# Tuning a minibinder against a Tox-SHH domain protein

The target is a Tox-SHH domain-containing protein from Candidatus Nucleicultrix amoebiphila.

Target sequence: MGEYRHTGGHHVHAKKAFEGHINYDPKKGFSISNEYMKSLGIDHLKVTSTQRRLFGELAKSGKPNTLKEHTRIAVESLVSGGEGKLTYNQARNIVSKSLKSLKAANVKTPTTIPWNS

Starting binder sequence: QSEYERIVKAAVEVLKKSETVSPEEVKELKEIFEVFAESGEKEPGEESLRNLTNILADLVAAWISQ

Co-folded model of the target and the binder:
Amino acid sequence: MGEYRHTGGHHVHAKKAFEGHINYDPKKGFSISNEYMKSLGIDHLKVTSTQRRLFGELAKSGKPNTLKEHTRIAVESLVSGGEGKLTYNQARNIVSKSLKSLKAANVKTPTTIPWNS
Amino acid sequence: QSEYERIVKAAVEVLKKSETVSPEEVKELKEIFEVFAESGEKEPGEESLRNLTNILADLVAAWISQ
């Protein structure tokens, strides 16, 4: 896991959430590789579909579009979309590294709710 | 009061004493710490508490050092 340009695969914090942010580069977004997910028996499509569903719920909820909510979605998409193949401890570790990557890039505020159109 | 709340409060106190983390950032990061504390088992074992402690300490260090 690391920068998307090296790993490919799945952006842990959805890249579409930061479209238009001056400091955001999706190629540097913290990601887990397809190889990593495959090694755990995780279907990347199920992780993404869970993430999309949860962002749809955020859009309907009336809650503000915050990094807090995106972080909650990142944890849950890994655990639920990964069908329990990642524990909450493991998912929190991955998501915390993604937060550190966003901090290092000075990207702390999402600009968009992904898939909200 | 849960052990999760104690861990979150300790991490937030370290952030508050920092000269490099603004009050707005402290508030935002506190909310994220609460998400991590709420993510997981309702009755966490020792490993989950240690995991949370380590994650929050690492994030605090990252925000303090700029």

All structures here are computer models, so every effect on binding is a prediction rather than a measurement.

## The binder's second and third helices

Is S48V/A62K deleterious to binding? Yes, it is predicted to be severely deleterious compared with the starting design, our baseline. In the binder's third helix, Ser48 hydrogen bonds to target Asn89 and, through its backbone, to target Arg92, while Ala62 rests against target Lys100.

The mutant cannot be placed reliably on the target. Valine lacks serine's hydroxyl, and the new lysine would bring a positive charge close to another, so either substitution could be responsible.

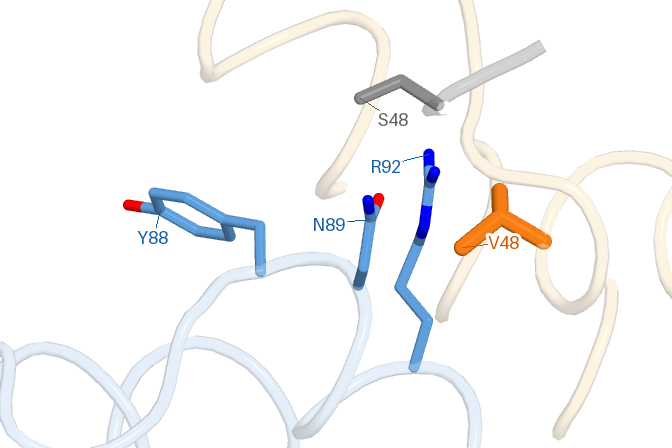
S48V laid onto the baseline pose near target Tyr88, Asn89 and Arg92, with the old side chain in gray, the new one in orange and target residues in blue. Throughout, dashed lines are the polar contacts of just the one model drawn; the text counts only contacts that most of the models share.

Does E28M strengthen or weaken the complex? It weakens the modeled complex greatly. Glu28, in the binder's second helix, has no lasting contact with the target, yet with methionine there the binder finds no convincing way to dock. The contacts do not explain this loss.

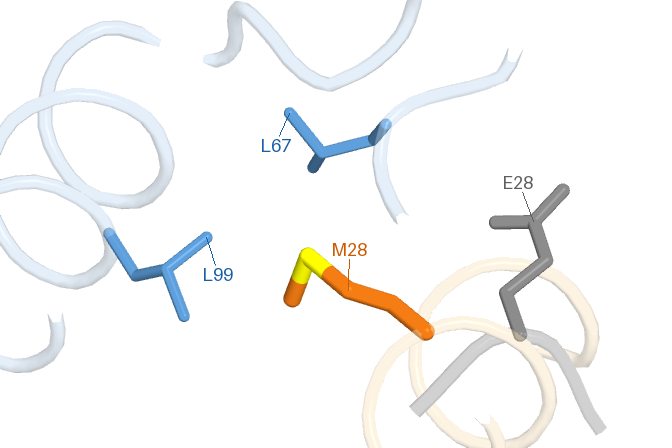
E28M laid onto the baseline pose, with target Leu67 and Leu99.

What is the expected binding outcome of F36H? Probably much diminished binding. Binder Phe36 reaches from the second helix into a patch formed by target Thr71, Val75, Arg92, Val95, Ser96 and Leu99. Histidine keeps only the packing and backbone hydrogen bond with Arg92, and binder Ser48 and Asn51 lose their hydrogen bonds to that arginine. The smaller, more polar ring seems a poor match for this largely nonpolar surface.

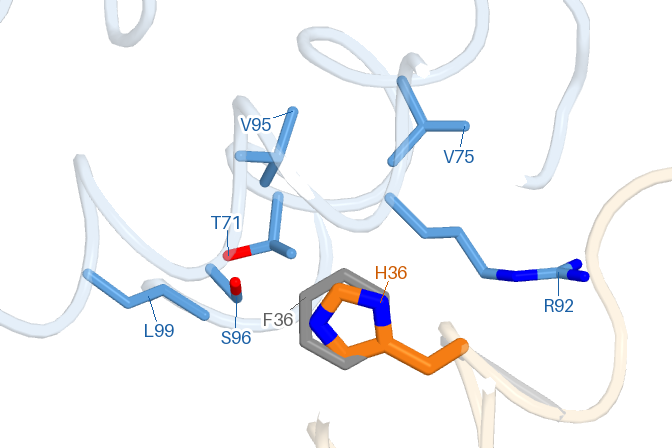
F36H among target Thr71, Val75, Arg92, Val95, Ser96 and Leu99.

Suppose I32F were present: would this be a poorer binder? No, it is predicted to be about as good as before. At this second-helix position, phenylalanine touches target Leu67, Lys68 and Leu99, just as isoleucine does, with a few contacts shifting elsewhere. The site apparently accepts a larger hydrophobic group without rewarding it, and Ile32 stays.

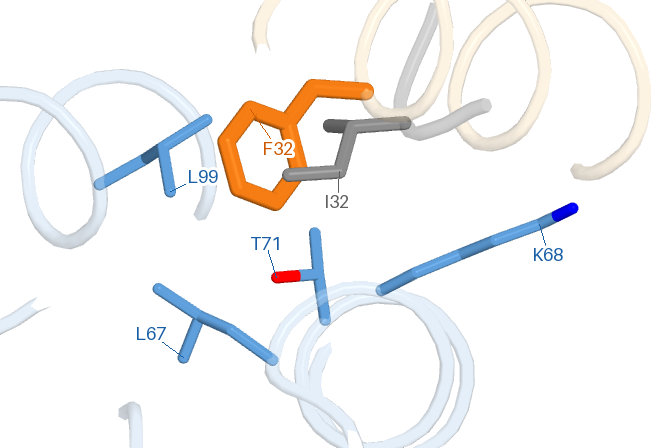
I32F beside target Leu67, Lys68, Thr71 and Leu99.

Is the E25K/L59P mutant worth pursuing? No, it is predicted to bind far worse. In the baseline, binder Glu25 forms a salt bridge with target Lys108, and binder Leu59 lies against target Ser96, Leu99 and Lys100.

No trustworthy bound arrangement emerges for the mutant. Reversing the charge could turn attraction into repulsion, while proline removes leucine's bulk and may distort the third helix. The two effects cannot be separated here.

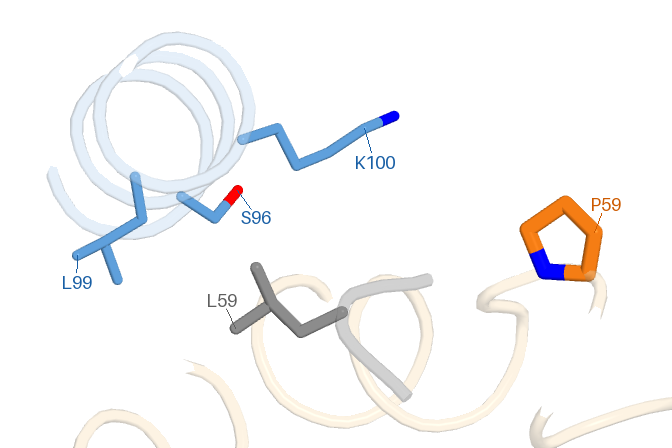
L59P laid onto the baseline pose, with target Ser96, Leu99 and Lys100.

## Around target Arg72, Tyr88 and Arg92

How does S39F/S65A change binding? It boosts predicted binding, and this mutant becomes the baseline. Ser39, in the binder's second helix, contacts only target Arg92. Phe39 gives up a backbone hydrogen bond to that residue but packs across target Arg72, Val75, Glu76, Tyr88 and Arg92. Binder Lys42 and Glu43 also settle against target Tyr88, with Glu43 hydrogen bonding to its backbone, while binder Ile32, Val35 and Phe36 give up some packing.

An aromatic ring plausibly suits this surface, where the carbon stems of charged side chains adjoin a valine and a tyrosine. Binder position 65 makes no persistent contact as serine or alanine, so Phe39 is the likelier contributor, although the pair does not isolate it.

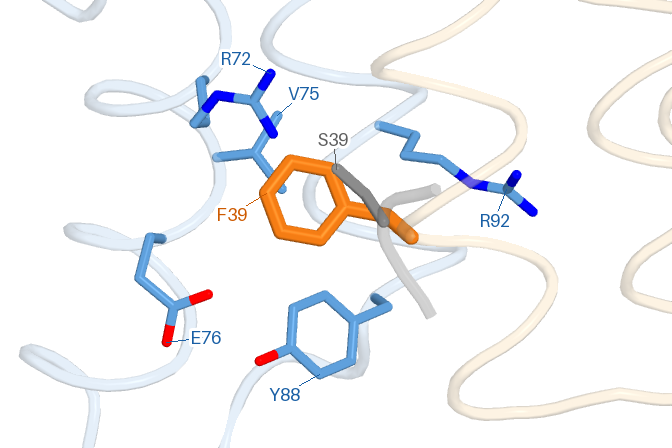
S39F among target Arg72, Val75, Glu76, Tyr88 and Arg92.

Is F39K/Q66M deleterious to binding? Yes, the prediction is worse than for the new baseline. Binder Lys39 holds none of the ring's contacts, perhaps because a positive charge is unwelcome near target Arg72 and Arg92. At the binder's tail, Met66 still touches target Lys103 but loses glutamine's hydrogen bond to it. Either loss could matter, and a new salt bridge from binder Glu25 to target Lys103 does not make up the difference.

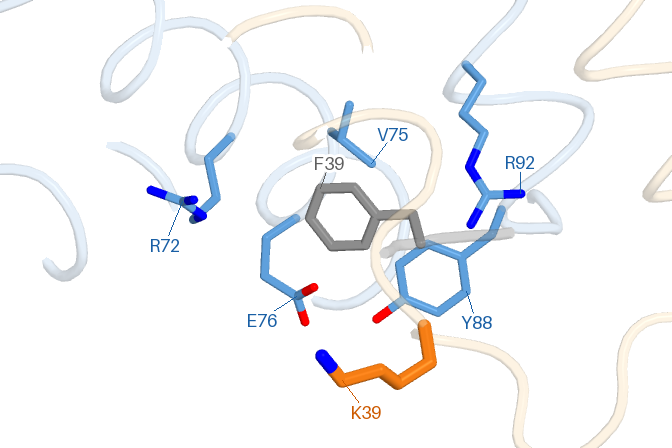
F39K with target Arg72, Val75, Glu76, Tyr88 and Arg92.

Does N51V strengthen or weaken the complex? It strengthens the modeled complex, and Val51 joins Phe39 and Ala65 in the baseline. Asn51, in the binder's third helix, touches target Asn89 and hydrogen bonds to target Arg92 and Asn93. Valine gives up those bonds and packs against Asn89 and Arg92.

Why might that trade help? A polar side chain must shed water to form interface hydrogen bonds, so their net value can be small. A compact nonpolar group may fill this space at lower cost.

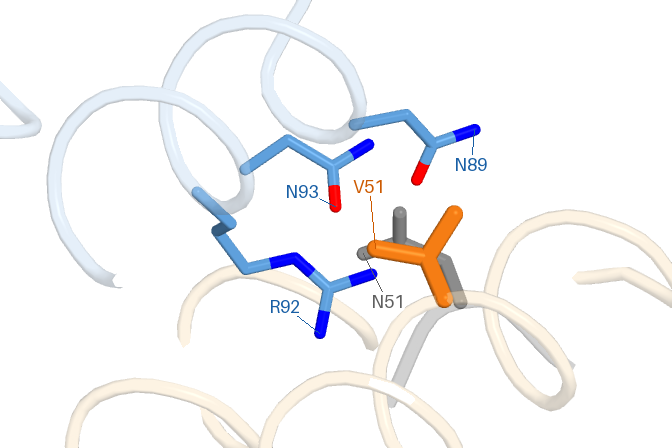
N51V next to target Asn89, Arg92 and Asn93.

What is the expected outcome of E38M? Probably a steep drop in binding. Glu38, in the binder's second helix, forms a salt bridge with target Arg72, whereas methionine can only lean against it. Nearby, binder Phe39 loses touch with target Glu76 and Arg92, and binder Lys42 with target Tyr88, though a few contacts appear elsewhere. The charge pair may both attract the target and help seat this end of the helix.

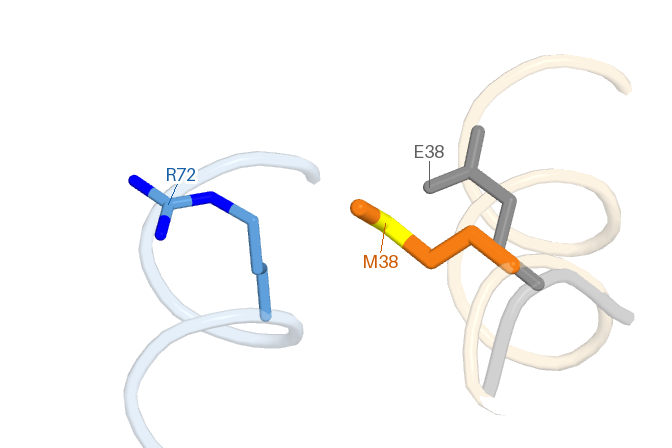
E38M beside target Arg72.

## The interface rim and the scaffold behind it

Suppose V14E were present: would binding suffer? No, it is computed to be about as good as before. Position 14 lies in the binder's first helix, where neither valine nor glutamate engages the target. The baseline keeps its valine.

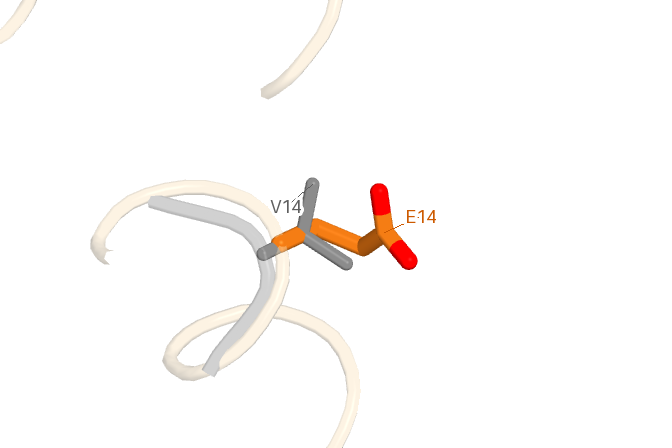
V14E, with no target residue close enough to be drawn.

Is the S48K mutant worth pursuing? No, it is expected to bind worse. In the current baseline, binder Ser48 hydrogen bonds to target Arg92 through both backbone and side chain, and lysine keeps only the backbone bond. Salt bridges appear elsewhere, from binder Glu25 to target Lys103 and from binder Lys42 to target Glu76, without rescuing the mutant. Together with the earlier mutant containing S48V, this suggests that a small polar residue fits here best.

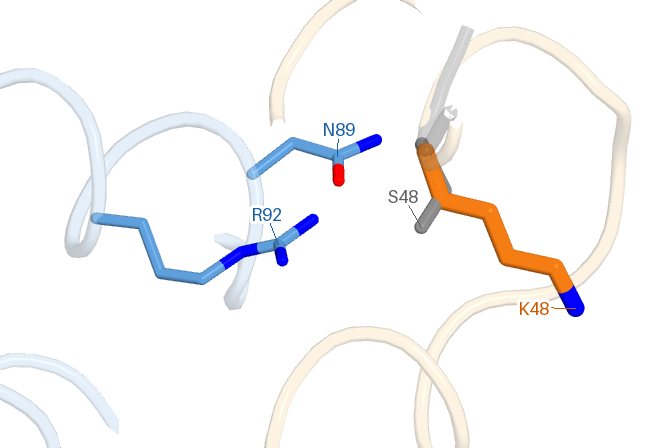
S48K near target Asn89 and Arg92.

How does K42R/P44G change binding? It leaves predicted binding much as it is, and the baseline stands. At the end of the binder's second helix, Arg42 retains lysine's packing against target Tyr88 and adds a hydrogen bond to it, plus a salt bridge with target Glu76. Binder loop position 44 has no steady partner as proline or glycine.

Binder Asp58 also gains a salt bridge with target Lys100, while binder Ser48 loses its side-chain bond to target Arg92. Since that loss is tolerated here, it may not be the whole explanation for S48K.

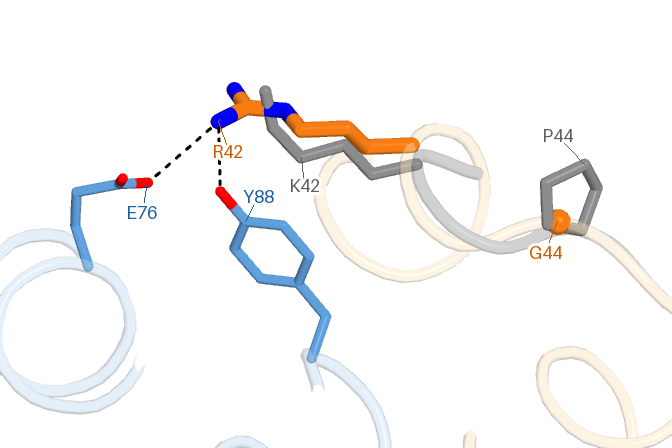
K42R/P44G with target Glu76 and Tyr88.

Is V26I deleterious to binding? No, it is predicted to be neutral. Although position 26 belongs to the binder's second helix, neither side chain maintains contact with the target. The extra carbon presumably has nothing to offer the interface, and it is not kept.

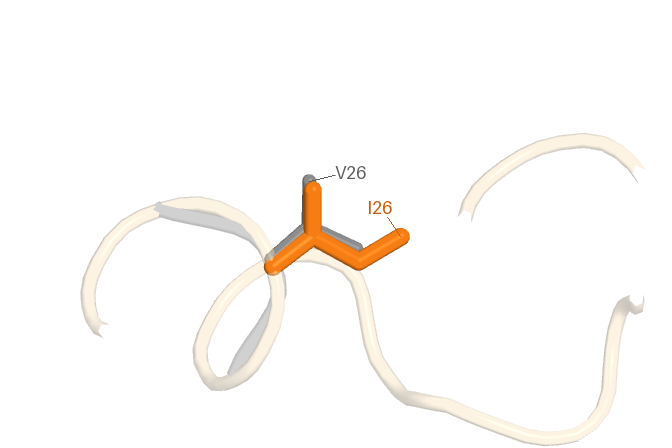
V26I, with no target residue near enough to appear.

Does E25D strengthen or weaken the complex? In the models, it does neither. Binder Asp25, also in the second helix, preserves glutamate's salt bridge with Lys108 in a target loop. The flexible lysine can probably accommodate the shorter acid. Glu25 remains in the baseline.

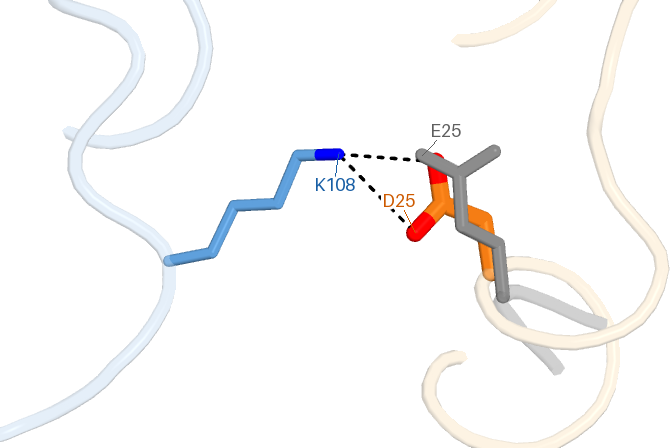
E25D beside target Lys108.

What is the expected outcome of K42R alone? Probably unchanged binding. Binder Arg42 again adds a salt bridge to target Glu76 and a hydrogen bond to target Tyr88, and binder Trp63 picks up contact with target Lys108. Competition from water may leave the new polar bonds with little net value, and the baseline retains Lys42.

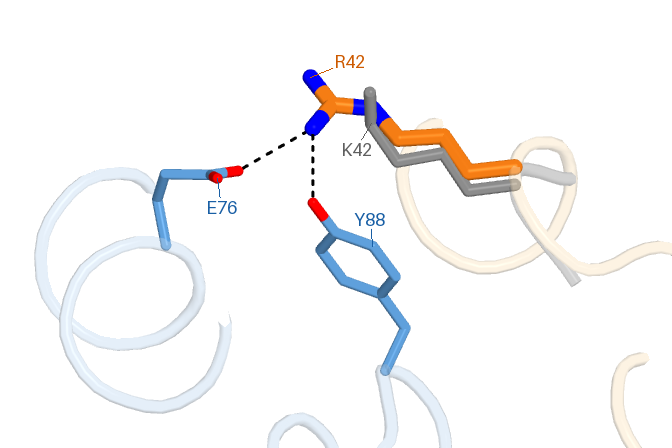
K42R with target Glu76 and Tyr88.

## Target Leu67, Leu99 and the Tyr88 edge

Suppose E28M/K42R were present: would this be a poorer binder? No, it is predicted to match the baseline, which stays as it is. Binder Met28 reaches target Leu67, where glutamate has no stable contact. Binder Arg42 makes its familiar bonds to target Glu76 and Tyr88, and binder Asp58 pairs with target Lys100. The heavy penalty that E28M carries in the starting design is absent.

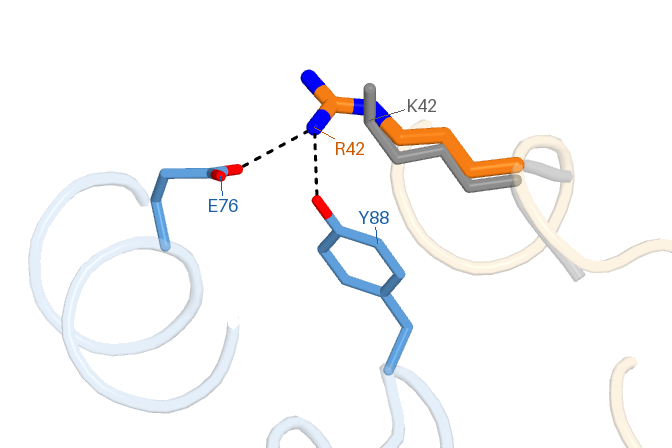
K42R in the E28M/K42R mutant, with target Glu76 and Tyr88.

Is the S48L/L59Y mutant worth pursuing? No, its predicted binding is far worse. Binder Leu48 touches target Arg92 but loses serine's hydrogen bonds to it, while binder Tyr59 contacts target Leu99 as leucine does. On the neighboring helix, binder Ile32 loses contact with target Leu67 and Lys68, and binder Phe39 with target Glu76. Added bulk on the third helix may be shifting the binder out of position, though neither substitution can be blamed alone.

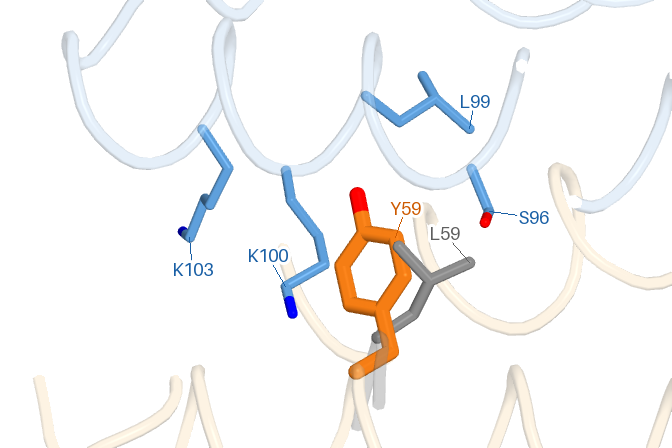
L59Y among target Ser96, Leu99, Lys100 and Lys103.

How does E28M alone change binding in the current baseline? It leaves modeled binding about the same and is not adopted. Binder Met28 again gains contact with target Leu67, and binder Asp58 again forms a salt bridge with target Lys100.

Arg42 is therefore not needed for the methionine to be tolerated. The contrast with the starting design lies in the S39F/N51V/S65A background, which may hold the binder in place more securely. A substitution's effect can depend heavily on the rest of the sequence.

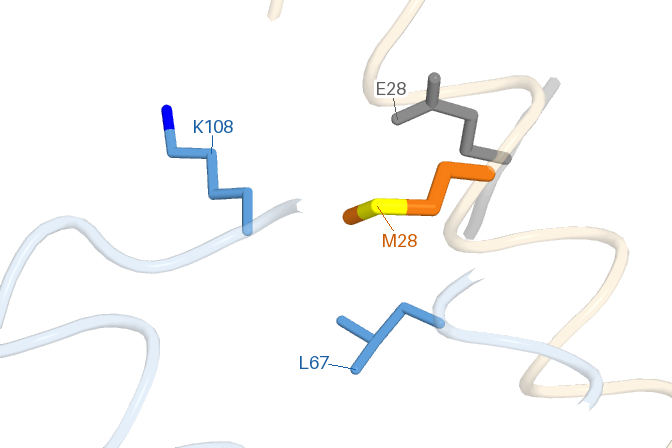
E28M with target Leu67 and Lys108.

Is K16R/K42R deleterious to binding? No, it is computed to be neutral, and neither substitution is kept. Position 16, in the binder's first helix, has no regular target contact as lysine or arginine. Binder Arg42 once more adds bonds to target Glu76 and Tyr88 without a predicted benefit.

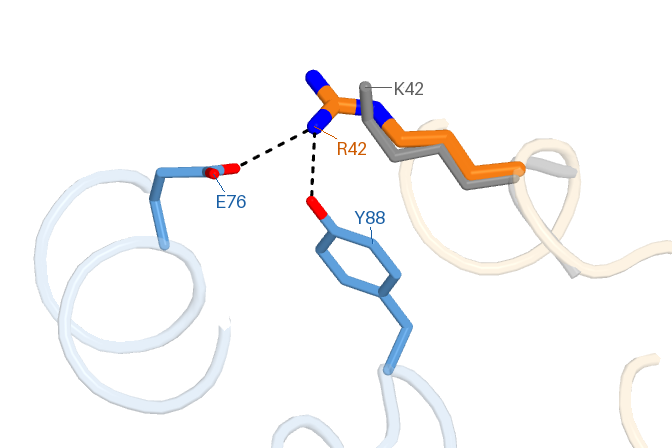
K42R in the K16R/K42R mutant, with target Glu76 and Tyr88.

## What this target wants from a binder

The best design overall is S39F/N51V/S65A. Its interface is modeled with confidence, and it is predicted to bind far better than the starting design.

Final binder sequence: QSEYERIVKAAVEVLKKSETVSPEEVKELKEIFEVFAEFGEKEPGEESLRVLTNILADLVAAWIAQ

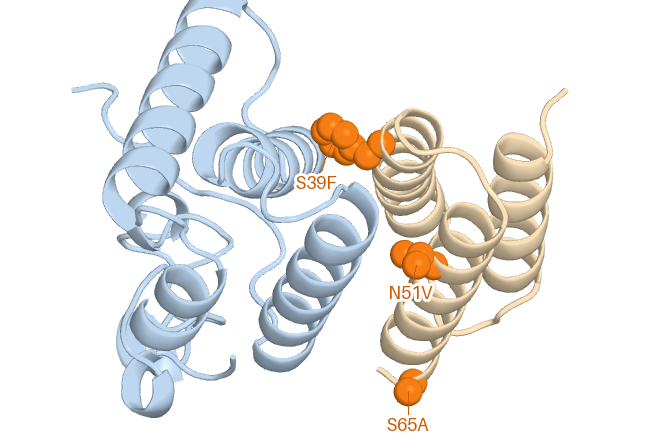
The whole final complex, with the target in pale blue, the binder in pale orange and the side chains changed by S39F/N51V/S65A as orange spheres.

The predictions favor a hydrophobic face on the binder's second helix. Phe36 covers target Thr71, Arg92, Val95, Ser96 and Leu99, and Phe39 spans the surface from target Arg72 to Tyr88, although its benefit is only seen alongside S65A. Binder position 32 accepts isoleucine or phenylalanine against target Leu67 and Lys68. Acids flank this face: binder Glu38 is strongly favored over methionine opposite target Arg72, and either glutamate or aspartate serves at position 25 opposite target Lys108.

On the binder's third helix, the models favor small side chains around target Arg92, with a polar serine at 48 and a nonpolar valine at 51. The best design also retains Leu59 against target Leu99 and Ala62 against target Lys100, though the evidence for both comes only from double mutants.

The predictions argue against histidine at binder position 36, removing the charge at 38 and enlarging 48. With less certainty, they discourage lysine at 25, 39 or 62, all near positive target residues, and proline or tyrosine at 59. Extra polar bonds from position 42 bring no predicted gain, and neither do the substitutions away from the interface at 14, 16 and 26.